# Shaping a minibinder for a DUF461 domain-containing protein

How can a small protein grip a surface where acids, bases and nonpolar groups lie side by side? This site on a DUF461 domain-containing protein from Actinomycetota spreads all three mainly across strands and loops, so a side chain that suits one neighbor may repel the next.

Target sequence: MPLKNRNNHYLTPISGFFIAASLLLTGCANGADAPTRMIKQVTDGVEVDQGSIKVRNLTLVAQEDGSGVFIGTFINTGAQNDAIVSITANEIAAEINPTNPVLETNAPVTFAGDIANASGRVPGLNVEAGKRVPVTITFASQEVINADVLVVLKEGDYANVGN

Starting binder, 86 residues: MEKEYYIDEELRLRIELRDDVLVVHLLHGGVTHVLAFDVRNEDDLDAAIRVVERFFRRRFGRSRRQRRRLRRVLRLLREAYREYKQ

Co-folded model of the target and the binder:
């Protein structure tokens, strides 16, 4: 694969841009890929932007004890630092570690997984996998995010979440 | 900058690069894996690439198929960054 990857934003003269044609075909397949389109409408994780805050892949993993453990990535693109003040699911406060994760400009905070630098557990959530729960996130900047977050089984790619 | 790539029938790659933040989405079998990095220069990109590589190998294994997938993912990440820095 010696070819460069190009997006249609680039109207550059073609020299070595055989990649552009190949990518367009691949990109068209991505855009016209029916299985992805159908599944993409119902993805596991919530994506939401609020002010300068971007939230990606916000998901709850059901635990055997009835608690839920958050997956998700928070990115602050604003000039000023922010922080997570609280997260609730079904109006139950999450136990967050560190207590108020600081959202430094462009320094992601990730809940759960190999690169996690935060954790959040909702004791007594007691929601079956496959259902959505209302989640409210408040920030030091006074931004508020409300989302309906899917609860998933602690299986497969989620098997180690909460361990 | 946002780009989405079909890797194969089971794997999609979505790359966000904005405000020196790289967000890598690996969509596999209906599950999204997200890795995010502060990437201000090529040294930061190299570090991010090592994390993506380690994650990918741990999650998906090291078979010939998975090595091929990983090579495409890493190539696309570097190409997107090069484009972003133009």
């Amino acid at each position: 694969m010696p070819l460069k990857n190009r997006n249609n934003h680039y109207l550059t003269p073609i020299s070595g841009f055989f990649i552009a044609a190949s990518l367009l075909l691949t990109g068209c397949a991505n855009g016209a890929d029916a299985p992805t389109r159908m599944i993409k409408q119902v993805t596991d994780g919530v994506e939401v932007d609020q002010g300068s805050i971007k939230v990606r892949n916000l998901t709850l993993v059901a635990q055997e004890d009835g608690s839920g453990v958050f997956i998700g990535t928070f990115i602050n693109t604003g000039a000023q630092n922010d922080a997570i003040v609280s997260i609730t699911a079904n109006e139950i406060a999450a136990e967050i570690n560190p207590t108020n994760p600081v959202l430094e400009t462009n320094a992601p905070v990730t809940f759960a997984g190999d690169i996690a630098n935060a954790s959040g557990r909702v004791p007594g959530l007691n929601v079956e996998a496959g259902k959505r729960v209302p989640v409210t996130i408040t920030f030091a900047s006074q931004e508020v995010i409300n989302a309906d977050v899917l609860v998933v089984l602690k299986e497969g790619d989620y098997a180690n979440v909460g361990n | 900058m946002e780009k989405e790539y079909y890797i194969d029938e089971e794997l999609r790659l979505r790359i966000e690069l904005r405000d020196d933040v790289l967000v890598v989405h690996l969509l596999h079998g209906g599950v999204t894996h997200v890795l995010a990095f502060d990437v201000r220069n090529e040294d930061d990109l190299d570090a991010a690439i090592r994390v993506v590589e380690r994650f990918f190998r741990r999650r998906f294994g090291r078979s010939r198929r998975q090595r091929r997938r990983l090579r495409r993912v890493l190539r696309l990440l570097r190409e997107a960054y090069r484009e972003y820095k133009q």

All structures and binding effects here are model predictions, and experiments might show otherwise. Mutations are always in the binder, and each trial is built on and compared with the best design so far.

## Trial 1

Problem: Val34, on binder strand 4, rests against target Asn57. What does Val34Gln do?

Solution: Predicted binding is much weaker, with no reliable bound structure. A longer, polar side chain may not fit here.

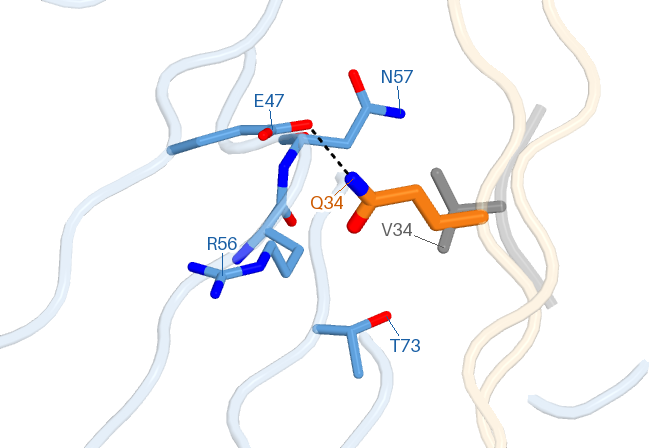
Val34Gln, with the old side chain gray, the new one orange, and target Glu47, Arg56, Asn57 and Thr73 blue. The close-ups each come from a single predicted structure, whose polar contacts are dashed; only those that persist from model to model count as bonds in the text.

## Trial 2

Problem: Glu4 on strand 1 grazes target Thr36 and Lys40, while His25 on strand 3 lies against target Arg56. How does Glu4Thr with His25Glu fare?

Solution: The pair is predicted to be very damaging, and the binder's placement becomes uncertain. Losing the histidine contact may matter, but neither mutation is isolated.

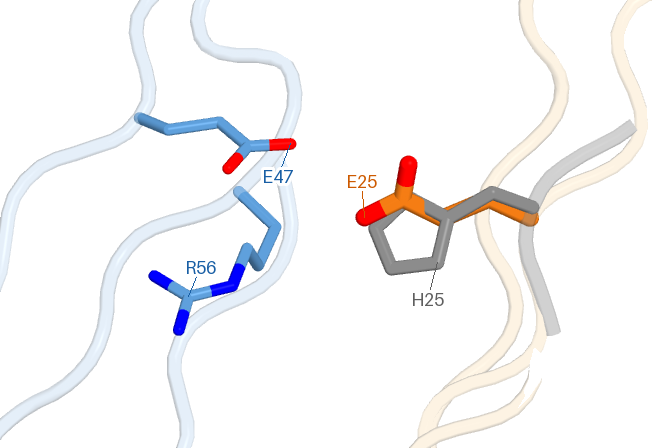
His25Glu near target Glu47 and Arg56.

## Trial 3

Problem: Leu27 on strand 3 has no steady target contact, and Arg59 on helix 1 brushes target Asp157. What follows from Leu27Thr with Arg59Asn?

Solution: Predicted binding is much stronger, and both are carried forward. The binder shifts: Asn59 hydrogen-bonds to target Asp114, Val34 meets target Arg56, and Glu16 nears like-charged target Glu47. Either mutation could be responsible.

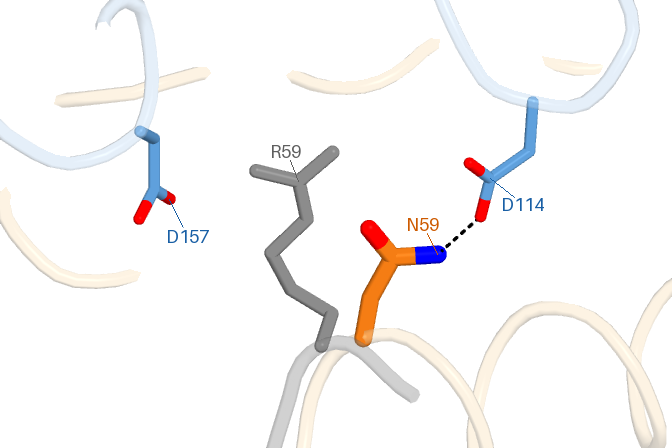
Arg59Asn near target Asp114 and Asp157.

## Trial 4

Problem: Glu2 on strand 1 lacks a lasting target partner, while Ala36 on strand 4 nestles against target Ile75 and Pro108. What about Glu2Phe with Ala36Lys?

Solution: By the model, this variant is far less likely to bind. No clear complex forms, perhaps because a long, charged lysine crowds a nonpolar patch, though Phe2 may contribute.

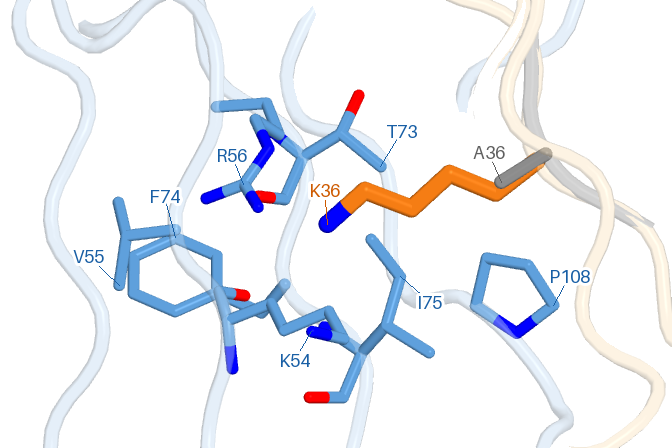
Ala36Lys near target Thr73, Ile75 and Pro108.

## Trial 5

Problem: Glu16 on strand 2 forms a salt bridge with target Arg56 but sits near negative target Glu47. What does Glu16Gln do?

Solution: Predicted binding is sharply reduced, leaving no dependable structure. Glutamine keeps the size but drops the charge, suggesting that the attraction outweighs the repulsion.

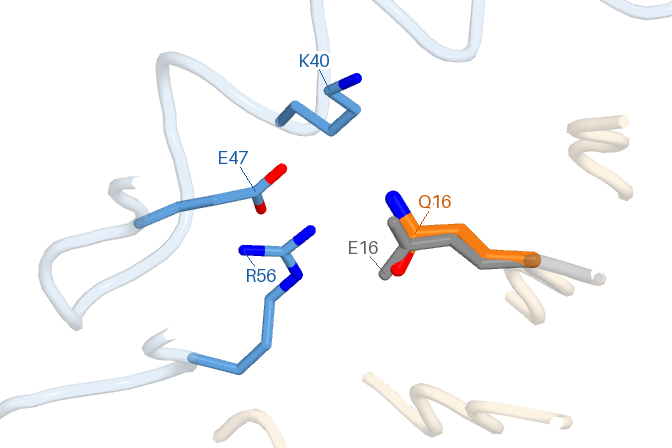
Glu16Gln near target Lys40, Glu47 and Arg56.

## Trial 6

Problem: Glu16 pairs with target Arg56, and Phe37 on strand 4 skims target Asn106 and Pro108. How does Glu16His with Phe37His compare?

Solution: It is far inferior by the score, and its docking is unresolved. Losing the negative charge could suffice, as in trial 5; the effect of His37 is unknown.

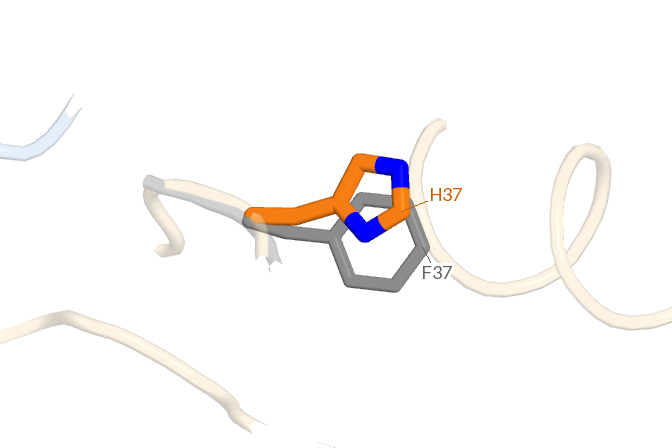
Phe37His, with no target residue close enough to draw.

## Trial 7

Problem: Asp46 on helix 1 makes no consistent target contact. Does Asp46Glu matter?

Solution: Predicted binding is improved, and Glu46 is kept. The binder moves, but Glu46 finds no steady partner, so contacts do not explain the gain. Glutamate's greater preference for helices might.

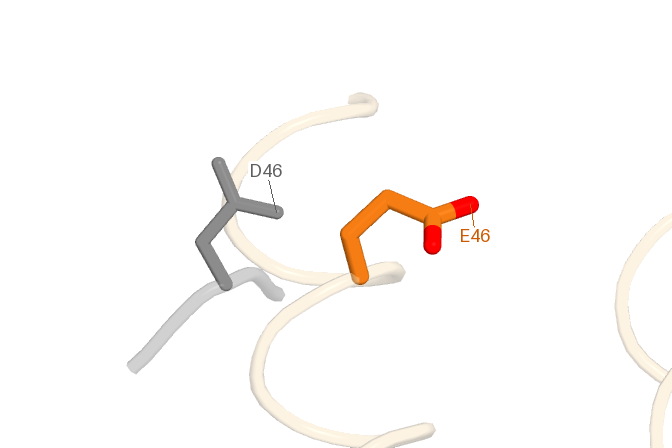
Asp46Glu, with no target residue in drawing range.

## Trial 8

Problem: Val34 now touches target Arg56 and Asn57. What happens with Val34Tyr?

Solution: Predicted binding is much weaker, and the binder cannot be placed reliably. Like glutamine, the aromatic ring probably needs more room than is available.

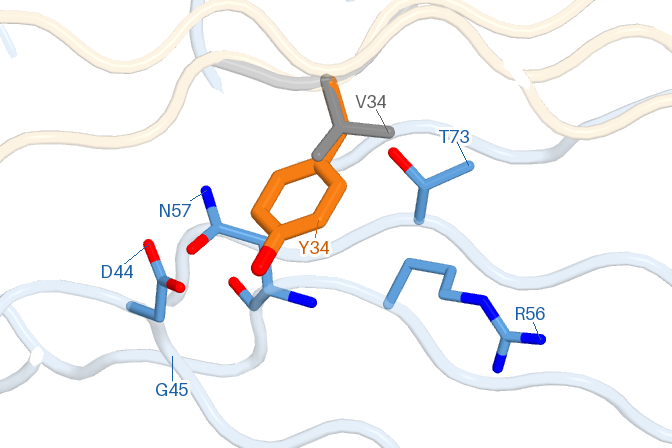
Val34Tyr near target Asp44, Arg56, Asn57 and Thr73.

## Trial 9

Problem: Arg18 on strand 2 sits near target Lys54, also positive. What does Arg18Phe do?

Solution: It is predicted to be highly advantageous and is carried forward. Phe18 lies against target Lys54, Ile75 and Thr77, probably replacing repulsion with nonpolar packing. As the binder shifts, Asp19 trades its backbone hydrogen bond to target Asn106 for packing, while Thr32 and Ala36 lose packing with target Asn57 and Ile75, respectively.

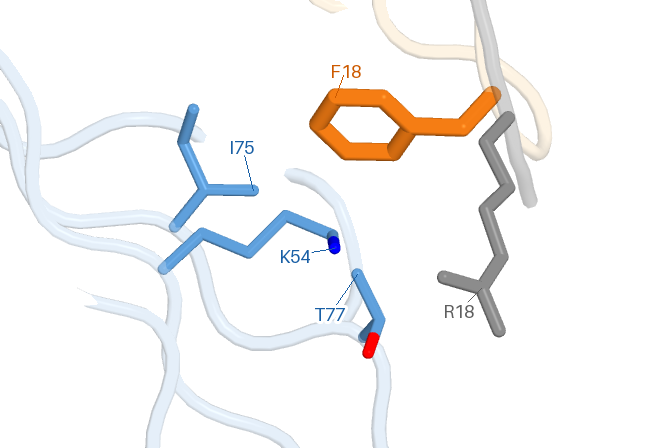
Arg18Phe near target Lys54, Ile75 and Thr77.

## Trial 10

Problem: Ala36 rests on target Pro108, and Phe37 lightly contacts target Pro108 and Ile115. How does Ala36Leu with Phe37Gly fare?

Solution: Predicted binding is greatly reduced, with no trustworthy complex. Leucine may be too bulky, glycine may loosen the strand, or both.

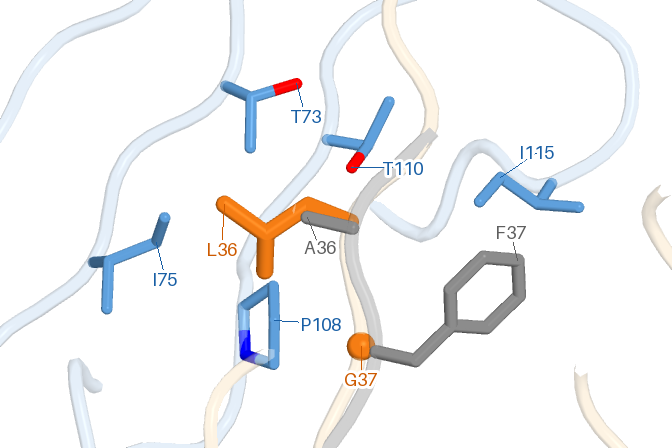
Ala36Leu and Phe37Gly near target Ile75, Pro108 and Ile115.

## Trial 11

Problem: Phe18 covers target Lys54, Ile75 and Thr77, and loop residue Gly30 shares a backbone hydrogen bond with target Thr43. What about Phe18Glu with Gly30Asn?

Solution: Predicted binding is weaker. Glu18 forms a salt bridge with target Lys54, and the shifted binder gains hydrogen bonds to target Asn106 and Asp157, but Asn30 only grazes target Gln41 and Asp44. These gains apparently cannot repay the lost ring packing and backbone bond.

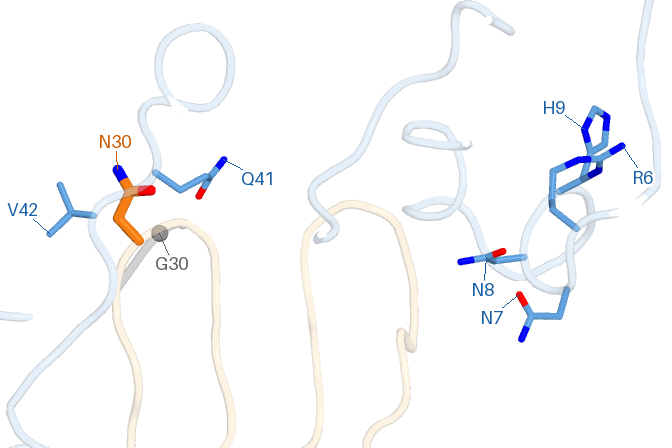
Gly30Asn near target Gln41 and Val42.

## Trial 12

Problem: Asn59 hydrogen-bonds to target Asp114. What does the reversal Asn59Arg do?

Solution: Predicted binding is about unchanged, and Asn59 stays. Arg59 forms a salt bridge with target Asp157, while the binder shifts and loses bonds to target Thr43 and Asp44. These changes may cancel. The result also hints that Leu27Thr drove trial 3, though the background now differs.

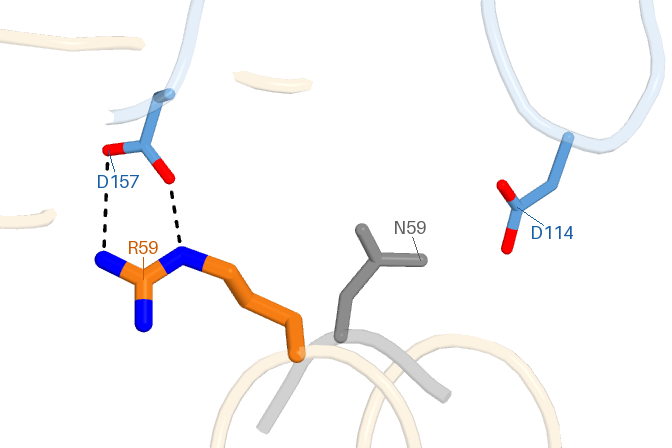
Asn59Arg near target Asp114 and Asp157.

## Trial 13

Problem: His25 lies against target Arg56. How does His25Asn compare?

Solution: The variant is far less likely to bind, by the model. Asn25 holds no steady contact, although the repositioned binder brings Thr32 against target Asn57 and Val34 against target Arg56. The histidine ring probably gives arginine a flat surface that asparagine cannot match.

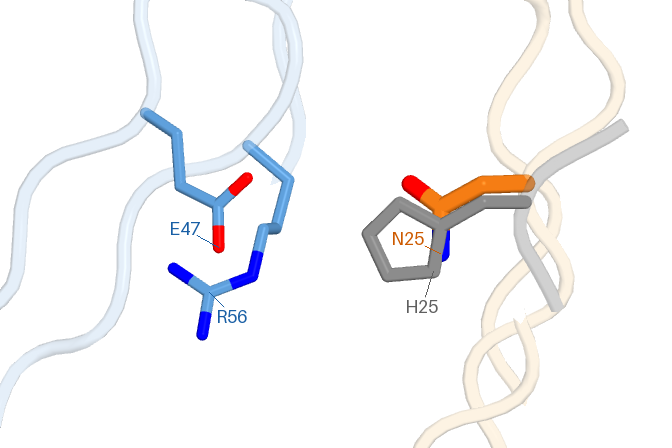
His25Asn near target Glu47 and Arg56.

## Trial 14

Problem: Gly29, in a binder loop, has no regular target partner. What does Gly29Arg do?

Solution: It is predicted to be tolerated, with no clear gain, and is not kept. Arg29 also lacks a partner, which may explain why. A shift costs Asp19 its packing with target Asn106.

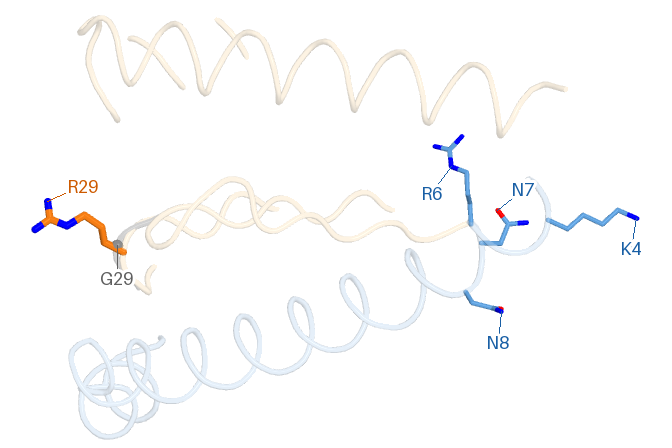
Gly29Arg near target Lys4, Arg6, Asn7 and Asn8.

## Trial 15

Problem: Glu4 now makes no sustained target contact. Does Glu4Tyr matter?

Solution: Predicted binding is essentially unchanged, so Glu4 remains. Tyr4 seems to stay outside the interface. The binder shifts and loses the salt bridge from its Arg12 to target Asp44, apparently at little cost.

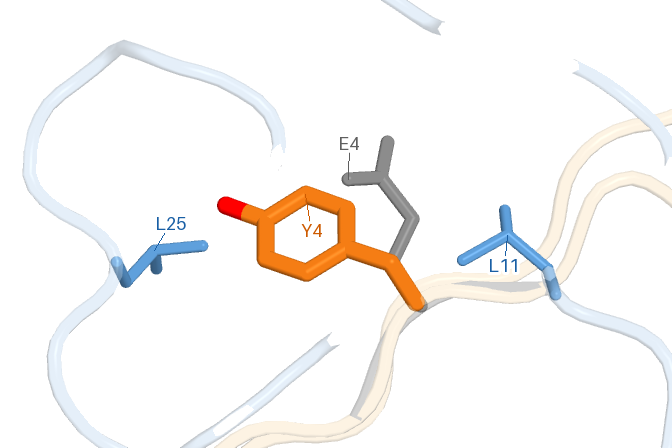
Glu4Tyr near target Leu11 and Leu25.

## Trial 16

Problem: Glu16 pairs with target Arg56, and Asn59 bonds to target Asp114. What follows from Glu16Asp with Asn59Gly?

Solution: Predicted binding is far weaker, and no convincing arrangement emerges. Aspartate may be too short for the salt bridge, or glycine may destabilize the helix.

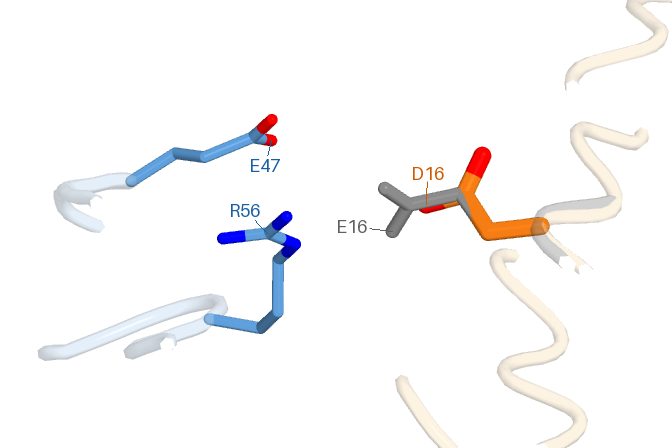
Glu16Asp near target Glu47 and Arg56.

## Trial 17

Problem: Asp19, in a binder loop, leans on target Asn106. How does Asp19Gly fare?

Solution: It is roughly level by the score and is not adopted. The binder shifts and Gly19 makes no steady contact, suggesting that this side chain contributes little.

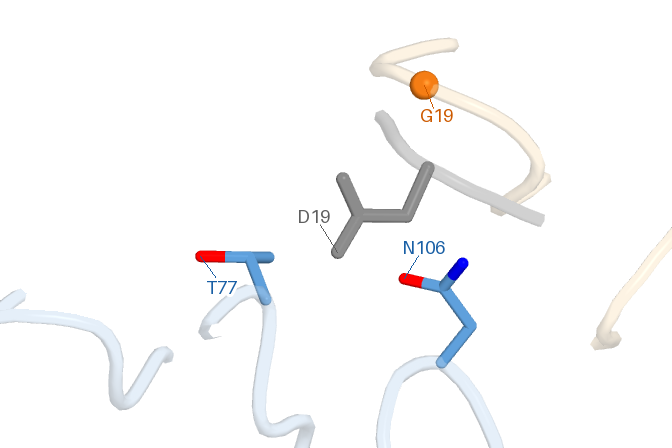
Asp19Gly near target Thr77 and Asn106.

## Trial 18

Problem: Val34 sits against target Asn57. What does Val34Ala do?

Solution: Predicted binding is reduced. Ala34 still touches target Asn57, but the binder moves and Gly30 loses its backbone bond to target Thr43. Alanine probably underfills a space that glutamine and tyrosine overfill.

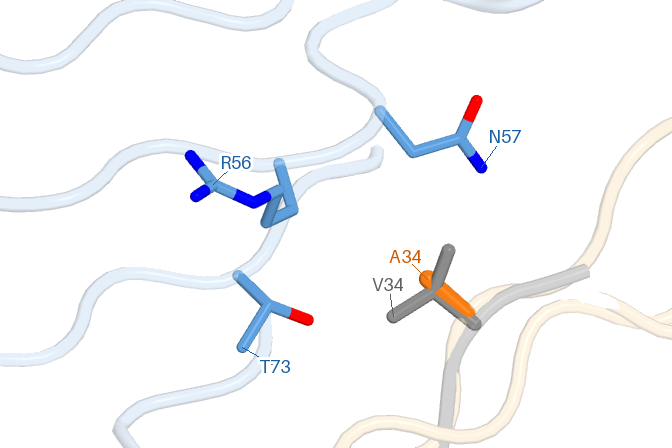
Val34Ala near target Arg56, Asn57 and Thr73.

## What this target wants

The best design overall comes from trial 9 and carries Arg18Phe, Leu27Thr, Asp46Glu and Arg59Asn. Its predicted binding is much stronger than the starting binder's, and its interface is modelled with confidence.

Final sequence: MEKEYYIDEELRLRIELFDDVLVVHLTHGGVTHVLAFDVRNEDDLEAAIRVVERFFRRNFGRSRRQRRRLRRVLRLLREAYREYKQ

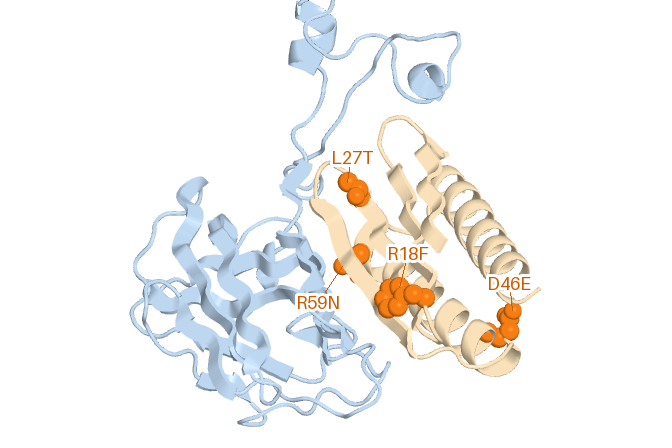
The final complex, with the target pale blue, the binder pale orange, and side chains that differ from the start as orange spheres.

The predictions favor a binder that meets target Arg56 with both a glutamate at position 16 and a histidine at 25. They favor phenylalanine at 18, against target Lys54, Ile75 and Thr77, and a valine-sized side chain at 34, against target Asn57. Alanine at 36, facing target Pro108, and threonine at 27, which touches target Val42 in the final complex, also seem preferred, though neither position is tested alone.

Around this core, the backbones of binder Gly30 and Thr32 pair with target Thr43, and helix 1 reaches target Asp114. Glutamate is favored at binder position 46 without a direct contact, while positions 4, 19, 29 and 59 each tolerate the substitution tried alone.

The predictions argue against neutralizing binder position 16, removing the ring at 25, or making 34 larger or smaller. Charge at 18 and bulk at 36 are probably also best avoided.